The starting design is a nanobody directed at integration host factor subunit beta, and prediction finds no dependable way for it to sit on this target.

Target sequence: MKKSDFIDSLSNNLNNYSEIDISISADLIQKAIIDSLKKRHRIEIRGFGTFCIRDRKSIRARNPKSGESIELPKRSIPYFRASKLLKQRIN

Starting nanobody: QLQLVETGGGLVKPGGSLRLSCVVSGFSILGIALAWVRQAPGKELEWVSSIIPILDETYYEDSVKGRFTISTDNAKNTLYLQMSSLKPEDTAVYYCAREEITDDGGIDLHWGQGTQVTVSS

Co-folded model of the target and the binder:
Amino acid sequence: MKKSDFIDSLSNNLNNYSEIDISISADLIQKAIIDSLKKRHRIEIRGFGTFCIRDRKSIRARNPKSGESIELPKRSIPYFRASKLLKQRIN
Amino acid sequence: QLQLVETGGGLVKPGGSLRLSCVVSGFSILGIALAWVRQAPGKELEWVSSIIPILDETYYEDSVKGRFTISTDNAKNTLYLQMSSLKPEDTAVYYCAREEITDDGGIDLHWGQGTQVTVSS
């Protein structure tokens, strides 16, 4: 699903709002999450999940298709952890 | 559905420059960690450089620091590797890779078909 498909879905479900207003609102939410992650704040959305930055140690990563592996350095990565409630709702 | 397509490889003389591109389809690069890896003839794969686009944080293997620059164009969902002061030792197939955190907390790498870079006189 592309972002544009997601905006179209929201517009169809939110008849009181123009597609432009919905698109701007989605962009503002995304920007708020990104800006908070840049500051290394975590964003918890109750019932949904948590966005955060994780510091990862150097690790040996592998390509599951080929079995080849490579040493990756210490780095920070963006991470989302689904809440237990979200996991229950999608099962 | 996630696809990684590398382009921009070619034959260059020592001291030359080349820019590799990787178009990412099916997913936004802002949400993932990206890397360039390479494999020289008869050698194991080696990590070259990584970028965390959301943090604009970059990491380089020691032998390429100061010569290679990793970057992204988030609007085009594209990863770049600008290579300069190229040496014969840089000859390799270069792959654009994304990291995936596995269920057990490990890291899987997925890469595209690769693009050949050859540095020779």

Every structure here is computed, and every effect on binding is judged from the rating of a predicted interface, with nothing measured. Residues are numbered sequentially along each chain, not by an antibody scheme, and all mutations are in the binder.

## Round 1: Leu55Val/Leu109Ala

What happens if Leu55Val/Leu109Ala shortens two leucines, in CDR2 and CDR3, that have no reliable contacts yet? The variant is inferior by the score, so the starting design stays. Its placement is still uncertain, leaving no contacts to explain the drop.

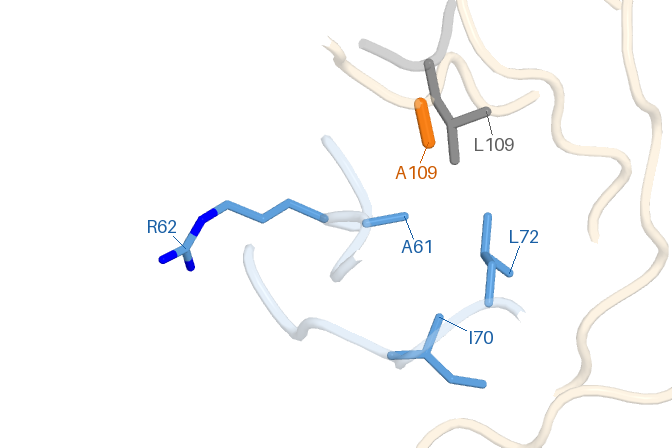
Leu109Ala, with the old side chain gray, the new one orange, and target Ala61, Arg62, Ile70 and Leu72 blue. Throughout, dashed lines are the polar contacts of just the one model drawn; the description keeps to bonds found in a majority of the models.

## Round 2: Ile101Leu

Ile101 in CDR3 likewise has no assignable partners. Does moving its branch point, with Ile101Leu, matter? The result is a far better predicted binder and becomes the best design so far. Leu101 lies against target Arg54, Arg56, Ile77 and Tyr79. Branching farther from the backbone probably lets it fit among the arginine stems and their hydrophobic neighbours.

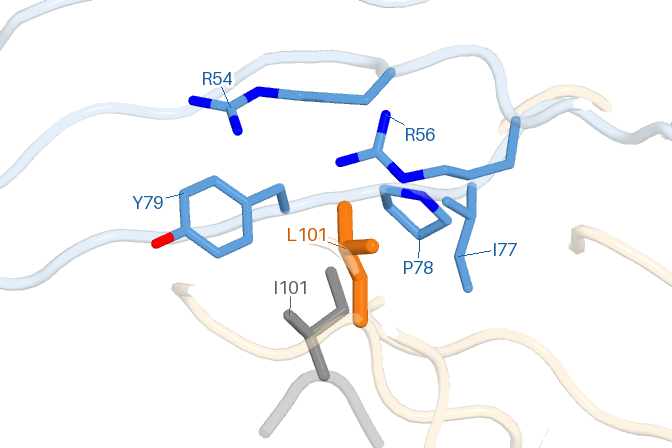
Ile101Leu beside target Arg54, Arg56, Ile77 and Tyr79.

## Round 3: Ile107Val

In CDR3, Ile107 contacts target Ile59, Ala61 and Leu72, and its backbone hydrogen-bonds to that of Arg62. What does removing one carbon with Ile107Val do? It is predicted to be very harmful and is dropped. The nanobody no longer docks convincingly, suggesting that the full isoleucine helps anchor the loop.

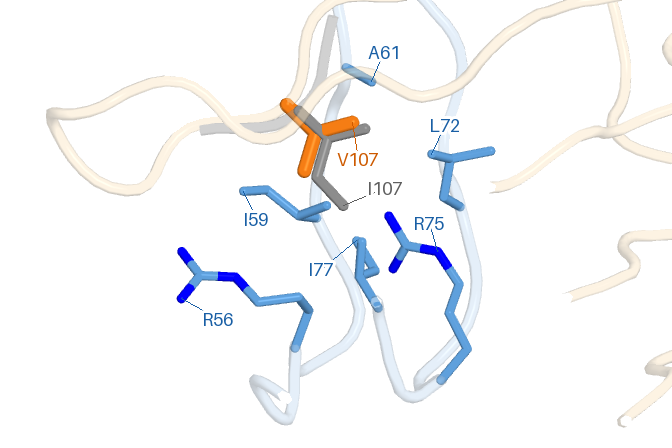
Ile107Val near target Ile59, Ala61 and Leu72.

## Round 4: Ser28Asn/Ile54Val

Ser28 in CDR1 has no consistent partner, while Ile54 in CDR2 rests on target Ile34 and Leu37. How does Ser28Asn/Ile54Val fare? It is superior by the score, and both mutations are kept. Asn28 grazes target Gln30, and Val54 adds Lys38 to its contacts on the same helix. Either could be improving the fit there.

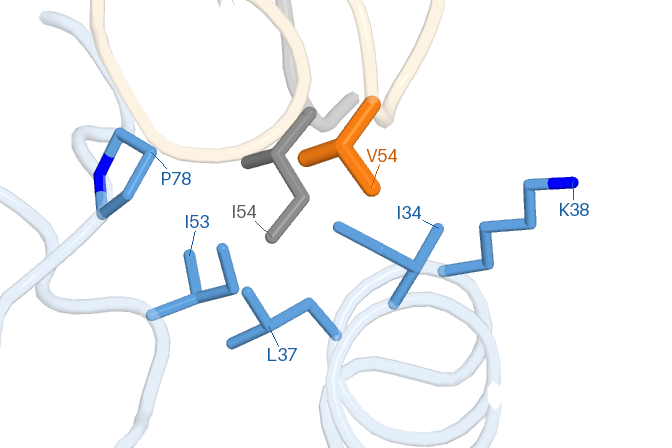
Ile54Val beside target Ile34, Leu37 and Lys38.

## Round 5: Ile32Leu/Leu109Trp

Ile32 in CDR1 brushes target Pro78. Binder Leu109 sits against target Ala61 and Ile70, with a backbone hydrogen bond to Arg62. What follows from Ile32Leu/Leu109Trp? This is a much poorer predicted binder, and it is set aside. No reliable placement remains; tryptophan may crowd the backbone pairing, though the CDR1 change could also contribute.

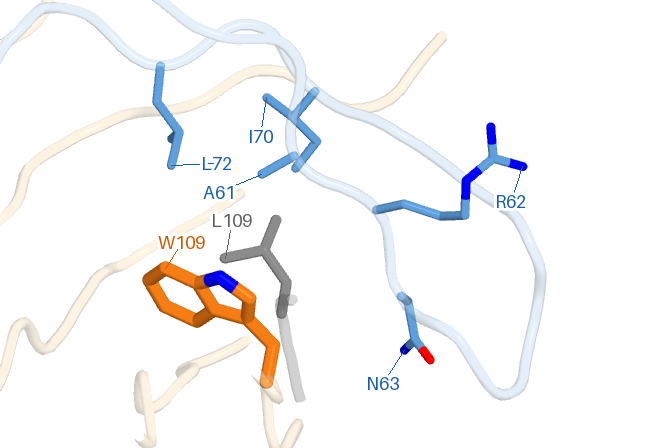
Leu109Trp laid onto the earlier design's pose, near target Ala61, Arg62 and Ile70.

## Round 6: Leu55Trp/Leu109Gln

Binder Leu55 meets target Lys38, Arg40 and Ile53, while Leu109 still covers target Ala61 and Ile70. What about Leu55Trp/Leu109Gln? The pair is far inferior by the score and is discarded. The binding arrangement becomes uncertain, perhaps through bulk at 55, a polar amide on a nonpolar patch at 109, or both.

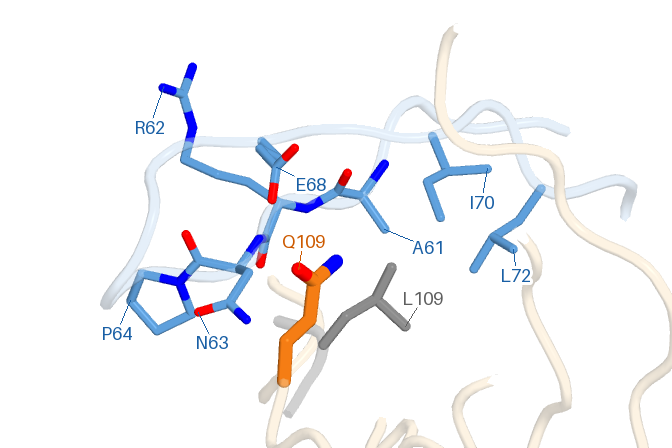
Leu109Gln laid onto the earlier design's pose, near target Ala61, Arg62 and Ile70.

## Round 7: Gly26Val/Ser50Phe

Gly26 in CDR1 makes no lasting contact, and Ser50 in CDR2 only skims target Arg75. How does the added bulk of Gly26Val/Ser50Phe play out? It is predicted to be very harmful and is not kept. Phe50 reaches target Leu72 and Pro73, but binder Trp47 loses Leu72, and binder Leu30 and Leu55 lose their helix contacts. The ring may shift the whole nanobody, or Val26, still without a partner, may strain CDR1.

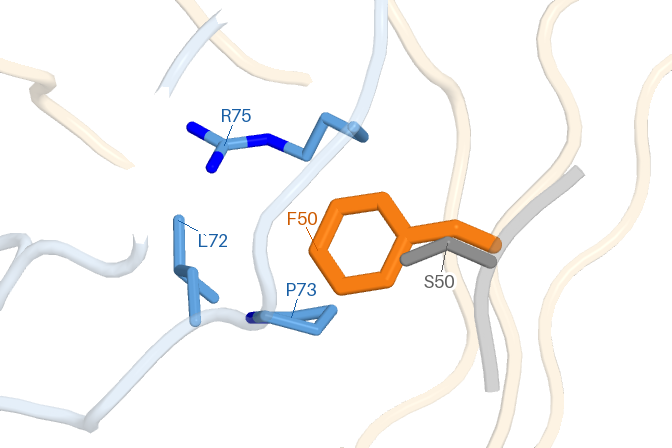
Ser50Phe beside target Leu72, Pro73 and Arg75.

## Round 8: Leu30Asn

Leu30 in CDR1 leans on target Ile34. What if Leu30Asn makes it polar at a similar size? The variant is a far poorer predicted binder, so leucine stays. Asn30 still touches Ile34, and binder Glu57 gains a hydrogen bond to target Ser76. The contacts alone do not explain the loss, but an amide is presumably a poor partner for isoleucine.

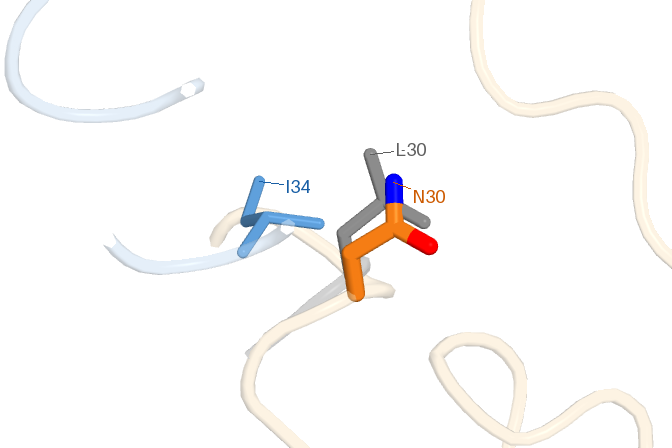
Leu30Asn next to target Ile34.

## Round 9: Ile52Tyr/Leu101Tyr

Ile52 in CDR2 covers target Ser76 and Pro78, and binder Leu101 sits among target Arg54, Arg56, Ile77 and Tyr79. How do two rings, from Ile52Tyr/Leu101Tyr, compare? They are far inferior by the score and are dropped. The complex loses its defined arrangement, possibly because one or both sites lack room for tyrosine.

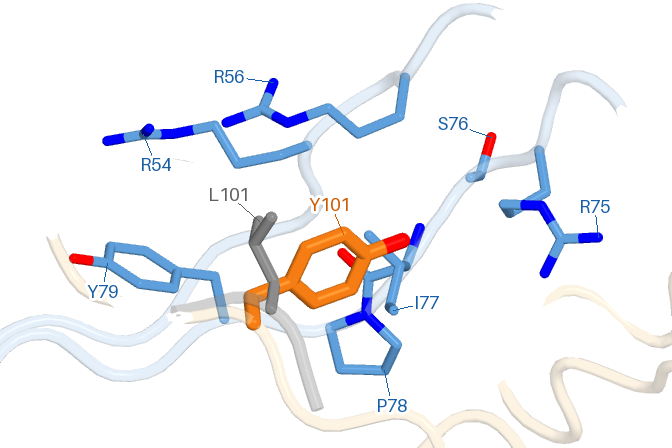
Leu101Tyr laid onto the earlier design's pose, among target Arg54, Arg56, Ile77 and Tyr79.

## Round 10: Leu101Glu

Binder Leu101 touches two target arginines as well as Ile77 and Tyr79. What does a negative charge, from Leu101Glu, bring? It is predicted to be very harmful, and leucine remains. Glu101 forms salt bridges with target Arg54 and Arg56 but loses Ile77, and binder Asp103 loses its hydrogen bond to target Tyr79. Charge pairing apparently cannot repay the lost hydrophobic packing and the cost of stripping water from a carboxylate.

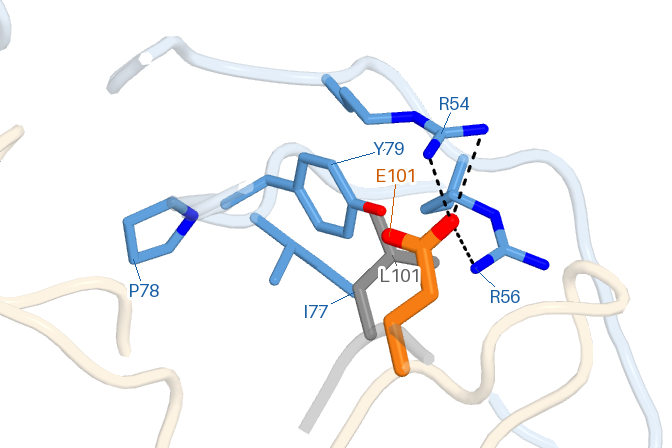
Leu101Glu among target Arg54, Arg56, Ile77 and Tyr79.

## Round 11: Ala33Gly/Ile107Val

Ala33 in CDR1 touches target Ile77, and binder Ile107 spans target Ile59, Ala61 and Leu72. Where does Ala33Gly/Ile107Val land? It is a much poorer predicted binder and is rejected. This time the nanobody docks, but Gly33 has no regular contact, and Val107 loses Leu72 while keeping its backbone bond. With round 3, this suggests that valine is too short here.

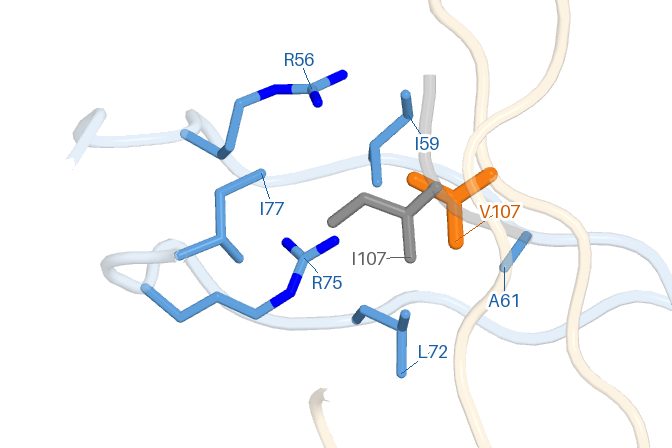
Ile107Val with target Ile59, Ala61, Leu72 and Ile77.

## Round 12: His110Leu

His110 in CDR3 rests on target Pro64. What comes of exchanging its ring through His110Leu? The variant is inferior by the score, so histidine stays. Leu110 keeps Pro64 and adds target Lys65, so lost contacts are not the explanation. A flat ring may simply suit proline better.

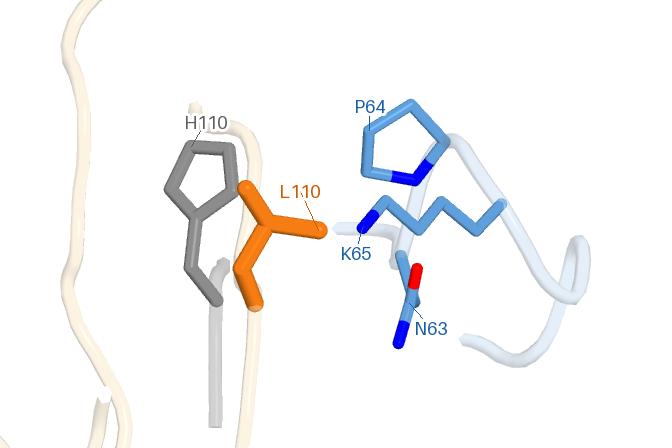
His110Leu beside target Asn63, Pro64 and Lys65.

## Round 13: Gly31Leu

Gly31 in CDR1 lies just within reach of target Ile34 and Pro78. What happens when Gly31Leu gives it a side chain? The mutation is predicted to be helpful and joins the best design so far. Leu31 lightly touches target Gln30, Ile33, Ile34, Leu37 and Pro78, plausibly covering more of this largely nonpolar surface.

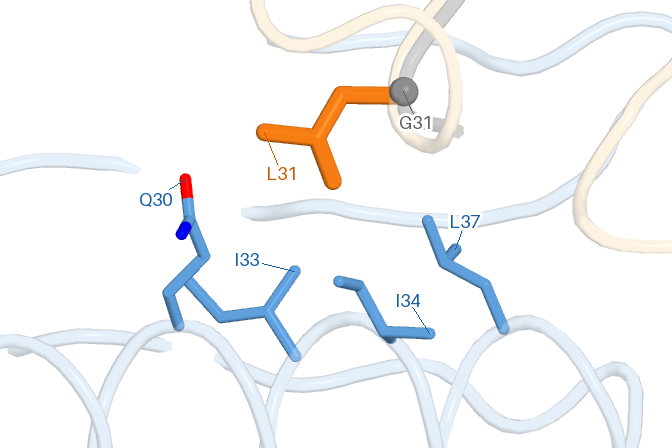
Gly31Leu near target Gln30, Ile33, Ile34 and Leu37.

## Round 14: Leu30Trp/Gly105Asp

Binder Leu30 contacts target Ile34, and the backbone of Gly105 in CDR3 hydrogen-bonds to target Arg56. How does Leu30Trp/Gly105Asp do? It is a poorer predicted binder and is left behind. Trp30 adds target Lys38 and Asp105 forms a salt bridge with target Arg54, but binder Leu55 loses Lys38. Tryptophan may displace that contact, or the loop may need glycine's flexibility.

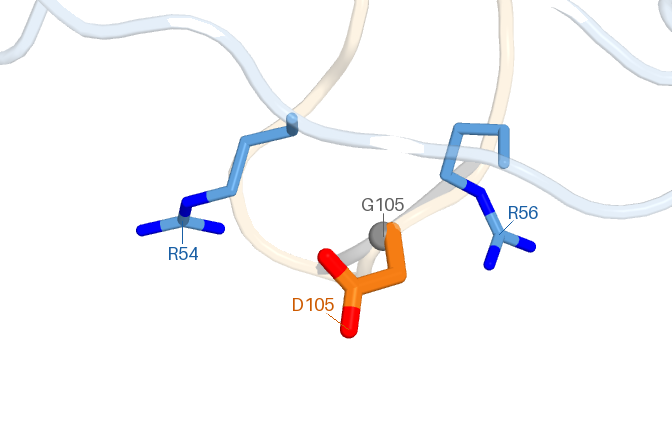
Gly105Asp beside target Arg54 and Arg56.

## Round 15: Glu99Arg/Leu109Phe

Glu99 in CDR3 touches target Leu72 and forms a salt bridge with Arg75, while binder Leu109 lies on target Ala61 and Ile70. What is the effect of Glu99Arg/Leu109Phe? The pair is far inferior by the score and is discarded. No trustworthy docking survives. Repulsion from Arg75 is a likely cause, though the larger ring at 109 cannot be excluded.

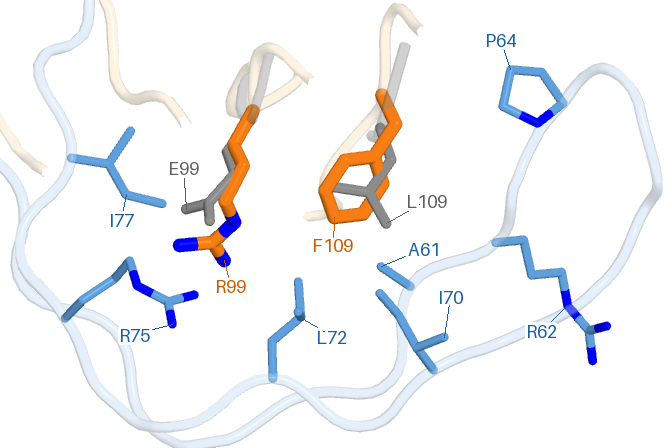
Glu99Arg/Leu109Phe with target Ala61, Ile70, Leu72 and Arg75.

## Round 16: Glu100Ile/Gly105Arg

Glu100 in CDR3 grazes target Ile77, and binder Gly105 holds target Arg56 through its backbone. What does Glu100Ile/Gly105Arg change? It is predicted to be harmful and is not adopted. Ile100 finds no stable partner, while Arg105 keeps the backbone bond. Losing glycine, or making the loop more positive near target arginines, may be responsible.

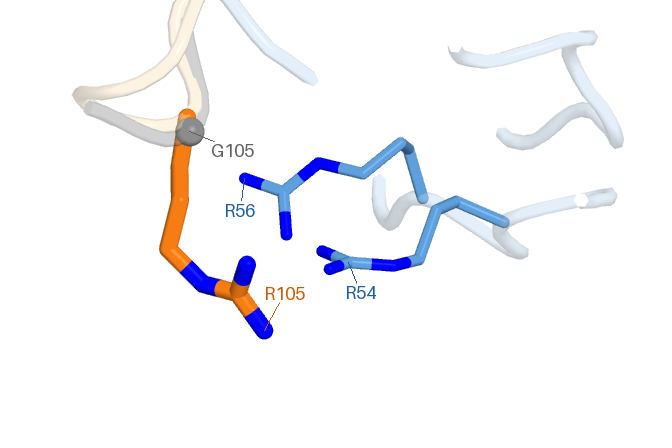
Gly105Arg beside target Arg54 and Arg56.

## The resulting design

The best design overall carries Ser28Asn/Gly31Leu/Ile54Val/Ile101Leu. It is a far better predicted binder than the start, with a confidently modelled interface.

Final sequence: QLQLVETGGGLVKPGGSLRLSCVVSGFNILLIALAWVRQAPGKELEWVSSIIPVLDETYYEDSVKGRFTISTDNAKNTLYLQMSSLKPEDTAVYYCAREELTDDGGIDLHWGQGTQVTVSS

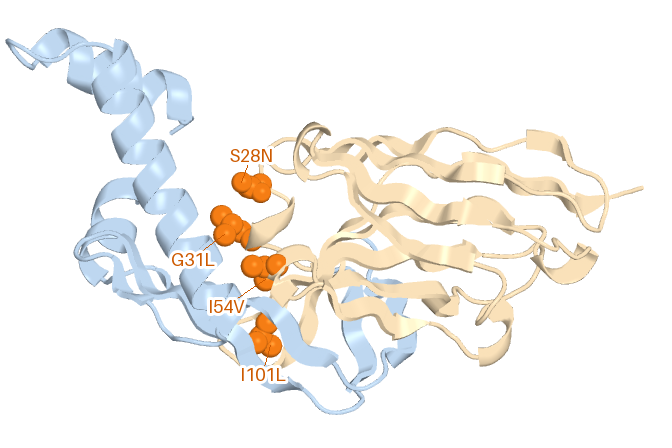
The final complex, with the target pale blue, the binder pale orange, and side chains that differ from the start as orange spheres.

## What this target wants

The predictions favor a CDR3 with closely fitted aliphatic side chains. The clearest cases are leucine at 101, against target Arg54, Arg56, Ile77 and Tyr79, and isoleucine at 107, against target Ile59, Ala61 and Leu72. The backbones of binder Ile107 and Leu109 pair with target Arg62. Every replacement of Leu109 fares worse, though none is tested alone. The favored loop also keeps His110 on target Pro64, Glu99 opposite target Arg75, and glycine at 105.

On the target helix around Ile34 and Leu37, the predictions favor leucines at binder positions 30 and 31, accompanied by Val54 and Leu55, with Asn28 hydrogen-bonding to target Gln30. Framework residues Val37, Leu45 and Trp47 cover the target's Ile70 and Leu72 patch.

The predictions argue against a polar side chain at 30, a charge or early branching at 101, and shortening at 107. Less certainly, since the evidence comes from paired mutations, they disfavor new aromatic bulk at the interface and charge reversal at 99. Extra contacts and salt bridges do not by themselves improve predicted binding, so preserving the nonpolar fit comes first.